Interviewer: We start with a 125-residue nanobody against a PASTA domain-containing protein from Nocardioides, possibly just one domain of it.

Target: MSKGPELVEVPGVRAQGVDAARAQLESLGFVVQVENISDYLGLGYVFRTDPGAGELVPKGSTITLFLV

Starting design: QVQLQESGGGTVQPGGSLKLSCSAAPELNFRIYPFGWFRQAPGQEREFVAGISRSGDKTYYADSVKGRFTISRDNAMNAVYLQMNSVKAEDTAVYYCAADDYNGYYSSYSGKGYWGQGTQVTVSS

Predicted complex (target, then binder):
Amino acid sequence: MSKGPELVEVPGVRAQGVDAARAQLESLGFVVQVENISDYLGLGYVFRTDPGAGELVPKGSTITLFLV
Amino acid sequence: QVQLQESGGGTVQPGGSLKLSCSAAPELNFRIYPFGWFRQAPGQEREFVAGISRSGDKTYYADSVKGRFTISRDNAMNAVYLQMNSVKAEDTAVYYCAADDYNGYYSSYSGKGYWGQGTQVTVSS
Repeated sequence: MSKGPELVEVPGVRAQGVDAARAQLESLGFVVQVENISDYLGLGYVFRTDPGAGELVPKGSTITLFLV
Repeated sequence: QVQLQESGGGTVQPGGSLKLSCSAAPELNFRIYPFGWFRQAPGQEREFVAGISRSGDKTYYADSVKGRFTISRDNAMNAVYLQMNSVKAEDTAVYYCAADDYNGYYSSYSGKGYWGQGTQVTVSS
């Protein structure tokens, strides 16, 4: 039994559109921030997250989506 | 409405080359869309491979393929290509072509992208 803050696993959202990825993460209680690459291509797909998929983080943590 | 169709997949030896094509239907106004190639191996999350801006002046590559793969587009043929060189076993996957008109500047999040059905690439000796 954990006695610390509740930890949740970051889901894999790579290759999803930013709107779908945000909705999924927010439904799990995450706060979402979005960053484009410096030479943004205009696709709006997630190529990376920070923290990455599979990491255990406190409930309510911020997940940053990096878009291409 | 069929929007995107991939072709060119097949079996290739390690260190070999293969060229994938993605044809856009005429109804899809090809010139206004950036395009990307994505891939998915069995049991793996779908991942970005390479992308190209609407004008073709900007490209971006996943670190795992940088220097080996080249994305290009041909407005006359309504097609996007992925030239795969020096292929490795890790490149075995279904490759998907995708397009979207997402622009964070407007905060418009239509979310509607166009995806092909995929083409299988198998790297084996």

How does the nanobody sit?

Designer: Much of the contact comes from its framework. Binder Phe38 and Trp115 rest against target Tyr45, Phe48 meets target Phe47 and Val68, and Glu45 forms a salt bridge with target Arg14. From the binder's loops, Pro34 lies against target Gly42 and Leu43, while Tyr60 covers target Ile37, Leu41, Phe47 and Val68.

Numbering is sequential along each chain, not an antibody scheme. All structures and shifts in binding are computed, with no measurement to confirm them. Each candidate is built on and compared with the reference, the best design so far.

Interviewer: What does Tyr102Ile do in CDR3?

Designer: The candidate ranks about the same, so the reference stays. Tyrosine contacts target Val18 and Gly44, whereas isoleucine meets Gly42. The aromatic ring appears dispensable.

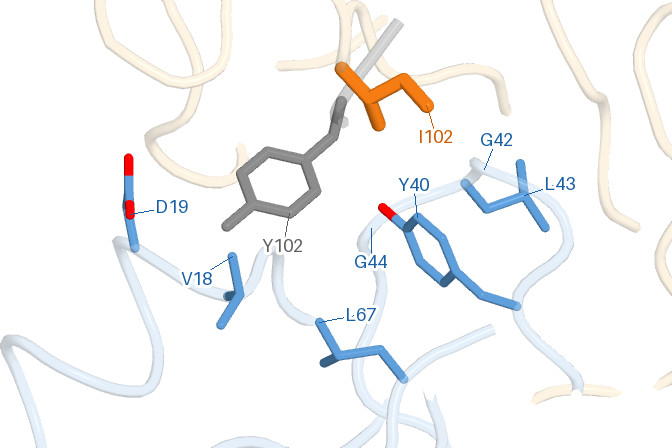
Tyr102Ile near target Val18, Gly42 and Gly44, with the old side chain gray, the new one orange and target residues blue. Each close-up shows one of several predicted models, with close polar atoms joined by dashes; the text counts only contacts that most of the models share.

Interviewer: And Ala99Arg + Tyr102Ser, both in CDR3?

Designer: Predicted affinity decreases. Arg99 gains a backbone hydrogen bond with target Tyr45, but Ser102 has no lasting contact, and binder Asp100 comes off Tyr45. Neither mutation can be blamed individually.

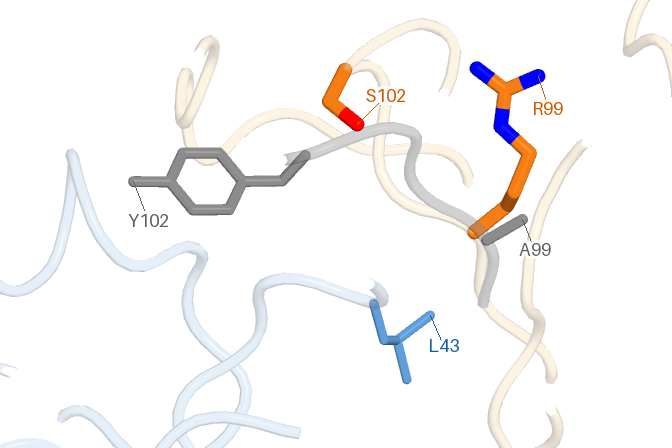
Ala99Arg + Tyr102Ser with target Leu43, the old binder overlaid on the new pose.

Interviewer: What about Thr59Leu in CDR2?

Designer: The ranking is essentially unchanged. Both side chains only graze target Leu41, so the added hydrophobicity probably has little to work on.

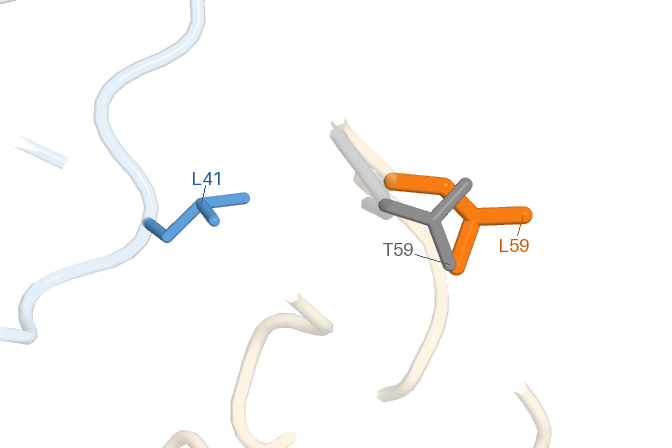
Thr59Leu beside target Leu41.

Interviewer: How does Gly36Gln in CDR1 fare?

Designer: It ranks far worse, with no reliable binding pose. The glycine sits just at the edge of target Leu43, where there may be no room for glutamine.

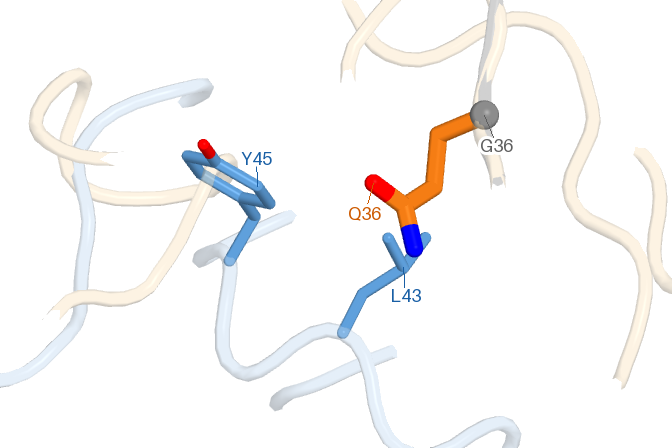
Gly36Gln overlaid on the earlier pose, near target Leu43 and Tyr45.

Interviewer: Take Lys58Tyr + Ala98Phe, in CDR2 and CDR3.

Designer: Predicted affinity decreases sharply, and the pose becomes uncertain. Lys58 normally lies against target Asp39, and Ala98 brushes Leu43. Either the lost positive charge or the added bulk could be responsible.

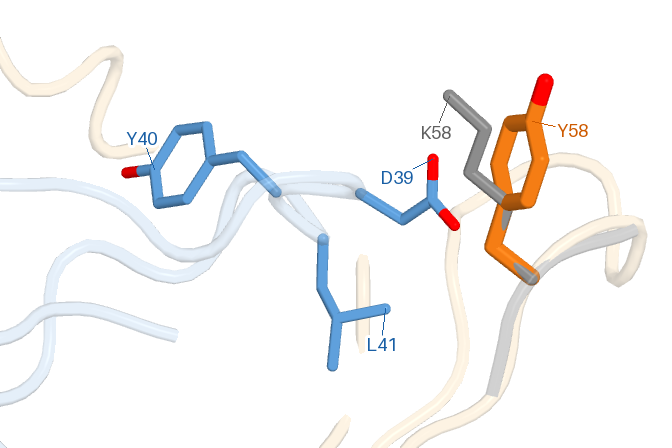
Lys58Tyr overlaid on the earlier pose, near target Asp39, Tyr40 and Leu41.

Interviewer: What happens with Pro34Leu in CDR1?

Designer: That ranks far worse and yields no dependable pose. Proline's compact ring fits against target Gly42 and Leu43 and restrains the binder's backbone, which leucine may be unable to reproduce.

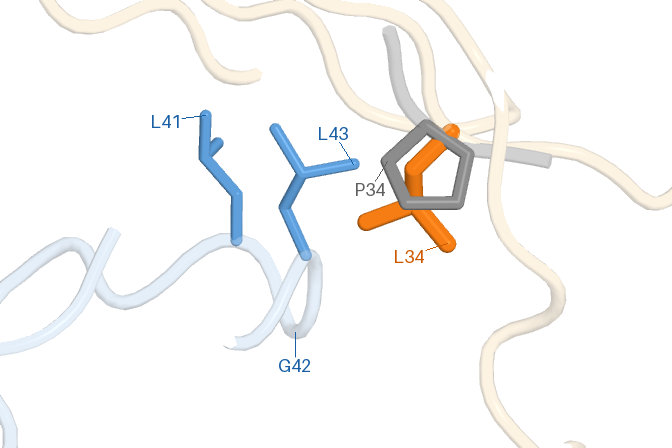
Pro34Leu by target Leu41, Gly42 and Leu43.

Interviewer: And Tyr60Ile + Gly113Trp, in CDR2 and CDR3?

Designer: The pair ranks worse. Isoleucine keeps target Leu41 and Val68 but gives up Ile37 and Phe47, suggesting it covers this hydrophobic patch less well. Trp113 finds no steady partner, and binder Glu45 loses contacts with target Gly12 and Arg14. Either mutation may contribute.

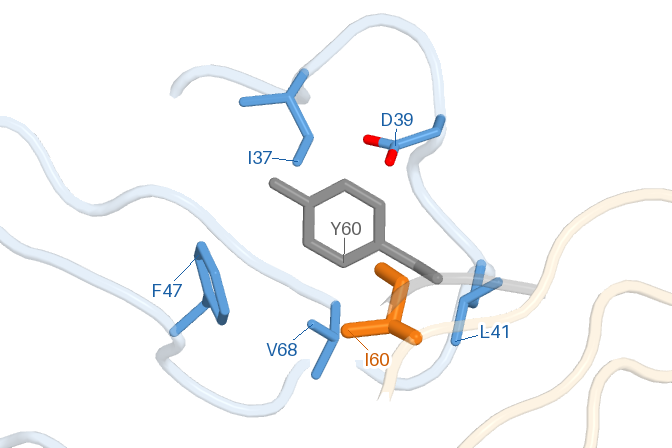
Tyr60Ile among target Ile37, Leu41, Phe47 and Val68.

Interviewer: What comes of Asp100Phe + Tyr109Thr in CDR3?

Designer: A large decrease in predicted affinity. In the reference, Asp100 rests on target Tyr45 and Tyr109 skims Asp19. The candidate has no trustworthy pose, so contacts cannot reveal the cause.

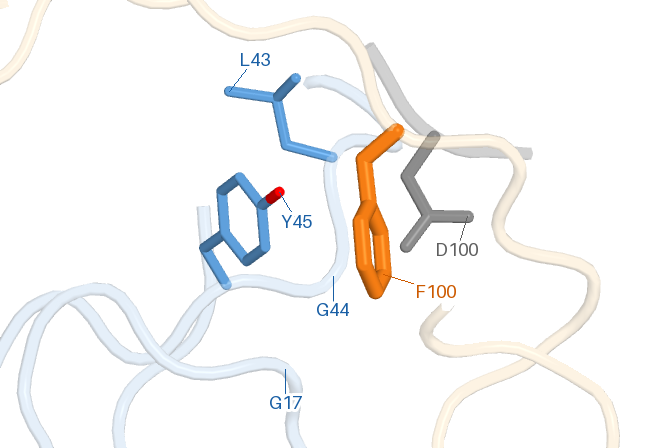
Asp100Phe near target Leu43, Gly44 and Tyr45.

Interviewer: How about Ser53Ala + Asp100Arg, in CDR2 and CDR3?

Designer: Predicted affinity increases, and this becomes the reference. Arg100 keeps the contact with target Tyr45, reaches Gly17 and hydrogen-bonds to the Gly44 backbone. Position 53 only grazes target Leu41, before and after. The contacts point to the arginine, a long hydrogen-bond donor, though the mutations are not separated.

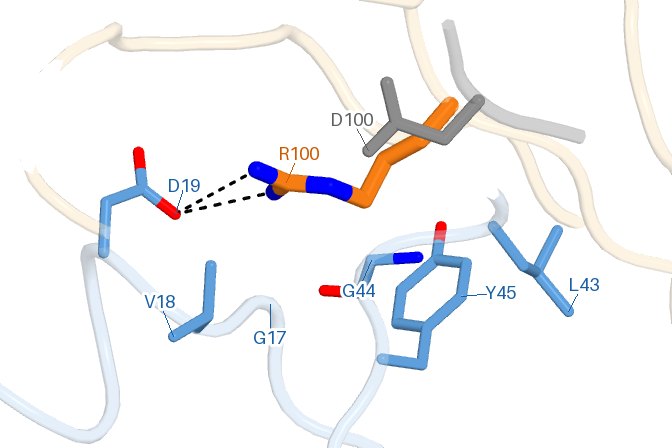
Asp100Arg near target Gly17, Gly44 and Tyr45.

Interviewer: What does Asp101Arg do next door?

Designer: It ranks better and is carried forward. The aspartate has no steady contact, and the arginine merely brushes target Gly42. However, binder Tyr102 gains a backbone hydrogen bond with target Tyr40, while binder Glu45 loses one to Val13. The benefit may be indirect, through loop shape or charge.

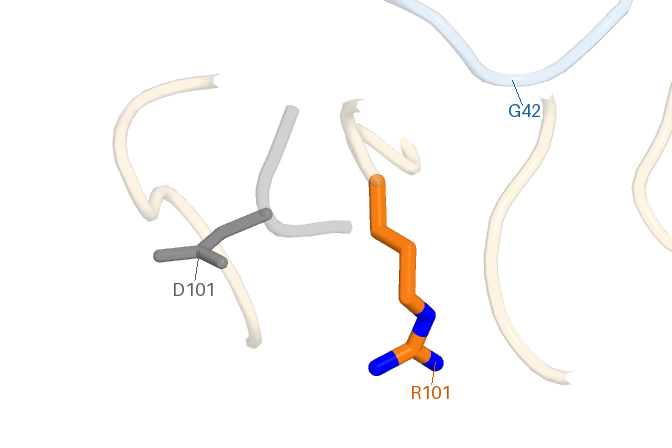
Asp101Arg beside target Gly42.

Interviewer: And Tyr102Ser alone, on this reference?

Designer: Predicted affinity increases, making this the new reference. Serine gives up the packing against target Val18 and Gly44 but keeps backbone hydrogen bonds with Tyr40 and Gly42. Binder Gly104 and Tyr105 add backbone hydrogen bonds with target Tyr40 and Asn36, respectively. A smaller residue may let CDR3 settle closer. The earlier candidate with this serine also carried Arg99 and lacked Arg100 and Arg101, so context probably matters.

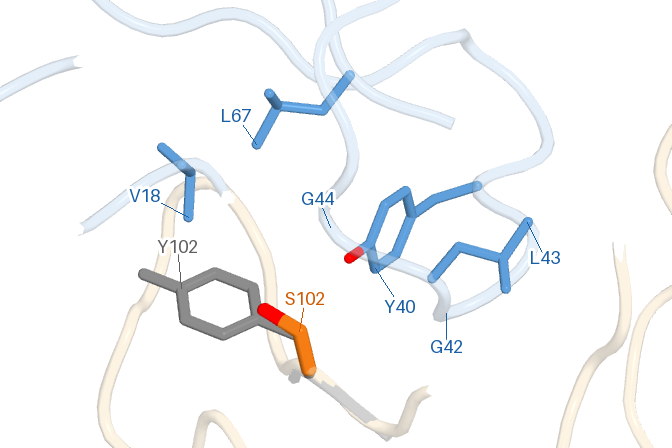
Tyr102Ser near target Val18, Tyr40, Gly42 and Gly44.

Interviewer: What about Arg100Met?

Designer: It ranks far worse. In the current reference, Arg100 hydrogen-bonds to the backbone of target Leu43 and Gly44 and lies against Leu43 and Tyr45. Methionine touches Gly44 and Tyr45 but cannot donate those bonds, so length and packing alone seem insufficient.

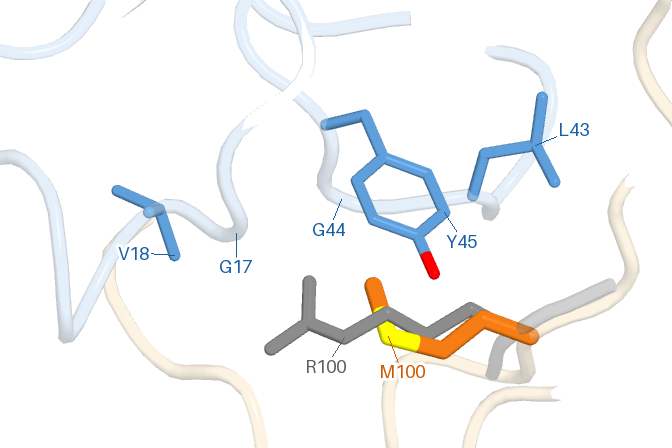
Arg100Met near target Leu43, Gly44 and Tyr45.

Interviewer: Consider Pro34Gln + Gly104Trp, in CDR1 and CDR3.

Designer: Predicted affinity decreases steeply. Gln34 retains target Leu43 but loses Leu41 and Gly42, and Trp104 loses the backbone bond with Tyr40. Binder Tyr109 picks up contacts, yet the salt bridges from binder Glu45 and Glu47 to target Arg14 disappear. The interface seems to shift, through either mutation or both.

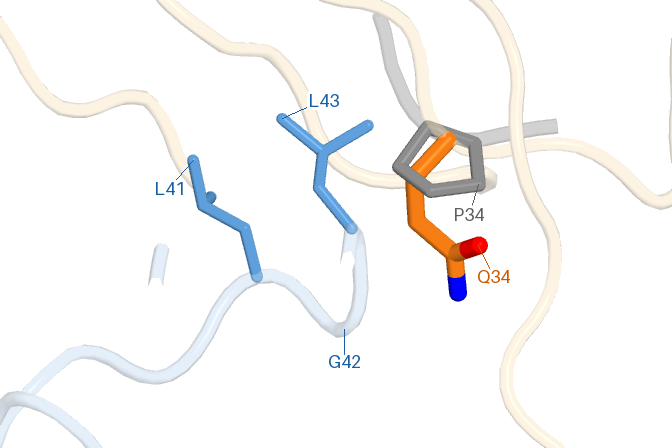
Pro34Gln by target Leu41, Gly42 and Leu43.

Interviewer: How does Arg100Asn compare?

Designer: Worse than the reference. Asparagine preserves the packing and the hydrogen bond to target Leu43, but misses the Gly44 backbone, perhaps because it is shorter. A new backbone bond between binder Ser110 and target Asp19 apparently does not compensate.

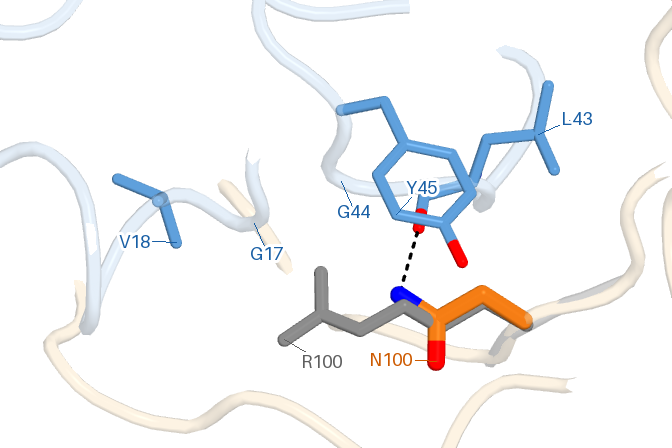
Arg100Asn near target Leu43, Gly44 and Tyr45.

Interviewer: And Phe35Arg + Ser110Asn, in CDR1 and CDR3?

Designer: This candidate ranks far worse. Arg35 makes fuller contact with target Leu43, while Asn110 loses serine's light touch on Val18 and Asp19. Binder Pro34 leaves target Leu41, and the hold on target Arg14 loosens. Those losses may outweigh the new packing, but I cannot assign them to one mutation.

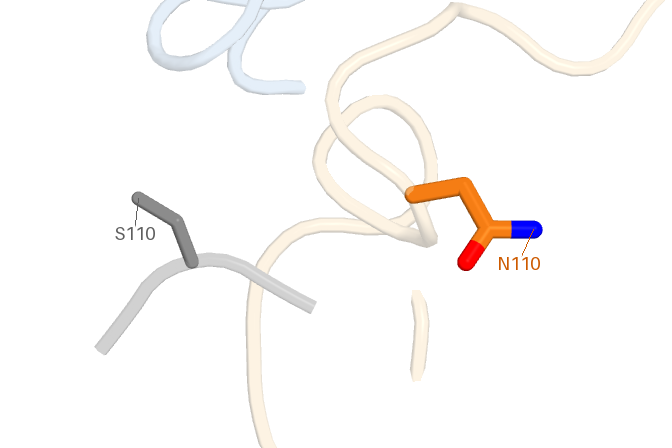
Ser110Asn, with the old binder overlaid on the new pose and no target residue close enough to draw.

Interviewer: What does Gly113Phe do in CDR3?

Designer: Predicted affinity decreases markedly. Phenylalanine packs against target Tyr45, which glycine hardly reaches, but binder Gly104 loses its bond with target Tyr40. The loop may need glycine's small size or flexibility here.

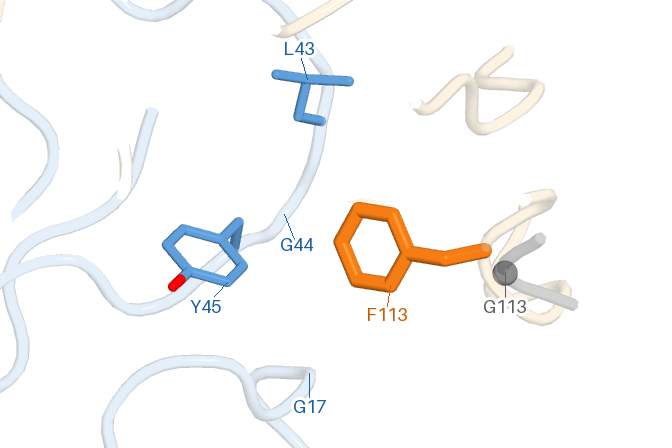
Gly113Phe near target Gly44 and Tyr45.

Interviewer: What about Arg100Ile + Ser102Trp?

Designer: The ranking is far worse, and no convincing pose emerges. Isoleucine cannot supply arginine's hydrogen bonds to target Leu43 and Gly44, and tryptophan may crowd the approach to Tyr40 and Gly42. Their effects cannot be separated.

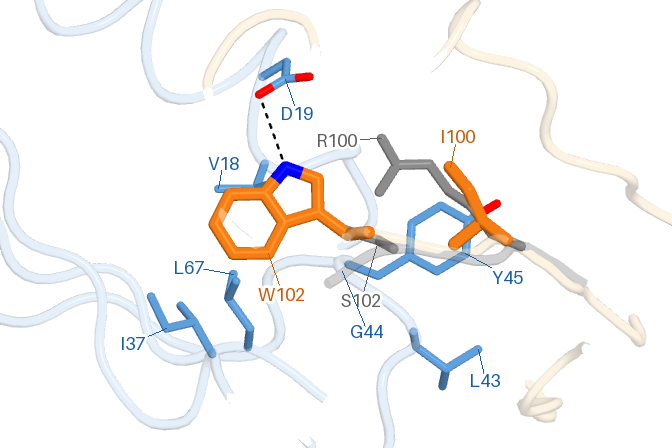
Arg100Ile + Ser102Trp near target Val18, Leu43, Gly44 and Tyr45.

Interviewer: And Arg100Gln?

Designer: It ranks worse. Glutamine keeps the hydrogen bonds to target Leu43 and Gly44 and the contact with Tyr45, but stops packing against Leu43. Contacts elsewhere reshuffle, with binder Tyr105 trading target Asn36 for Arg22. Hydrogen bonding alone evidently falls short, so arginine's reach or charge may also count.

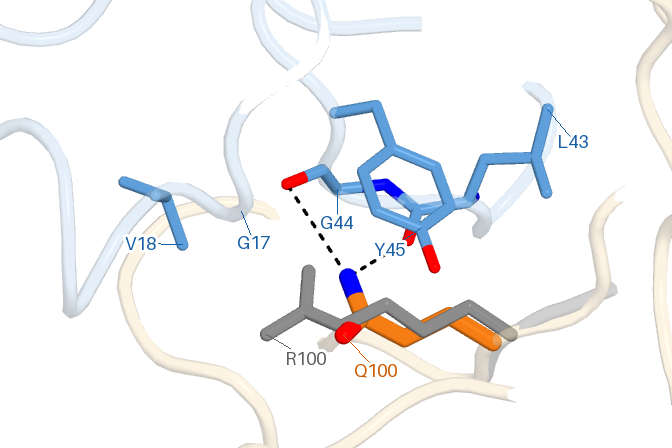
Arg100Gln near target Leu43, Gly44 and Tyr45.

Interviewer: Which design comes out best overall?

Designer: The one carrying Ser53Ala + Asp100Arg + Asp101Arg + Tyr102Ser. It ranks far better than the start, and its interface is predicted with confidence.

Final design: QVQLQESGGGTVQPGGSLKLSCSAAPELNFRIYPFGWFRQAPGQEREFVAGIARSGDKTYYADSVKGRFTISRDNAMNAVYLQMNSVKAEDTAVYYCAARRSNGYYSSYSGKGYWGQGTQVTVSS

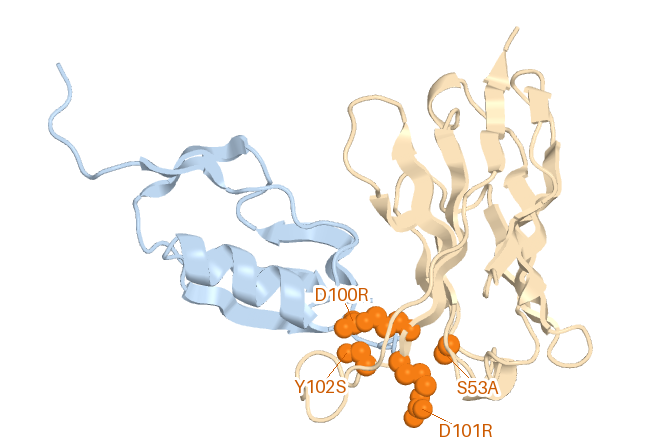
The final complex, with the target pale blue, the binder pale orange and side chains that differ from the start as orange spheres.

Interviewer: So what does this target want from a binder?

Designer: The predictions favor a close fit to the target's loop from Tyr40 to Gly44. Binder position 100 does best with arginine, which combines packing with hydrogen bonds to the target's backbone. The polar substitutes cost less than methionine. Arginine is preferred over aspartate at 101, and with both arginines present, a small serine suits 102.

Around that, the favored design keeps binder Pro34 against target Leu41 to Leu43, and Lys58 beside target Asp39. Aromatic residues cover the hydrophobic surfaces: binder Phe38 and Trp115 on target Tyr45, and binder Phe48 and Tyr60 on target Phe47 and Val68. Acidic binder Glu45 and Glu47 pair with target Arg14.

The predictions argue against replacing binder Pro34, putting a nonpolar residue at 100, or adding bulk at Gly36, Gly113 and possibly Gly104. An extra contact seems to be worth little here if it disturbs the backbone hydrogen bonds between CDR3 and the target.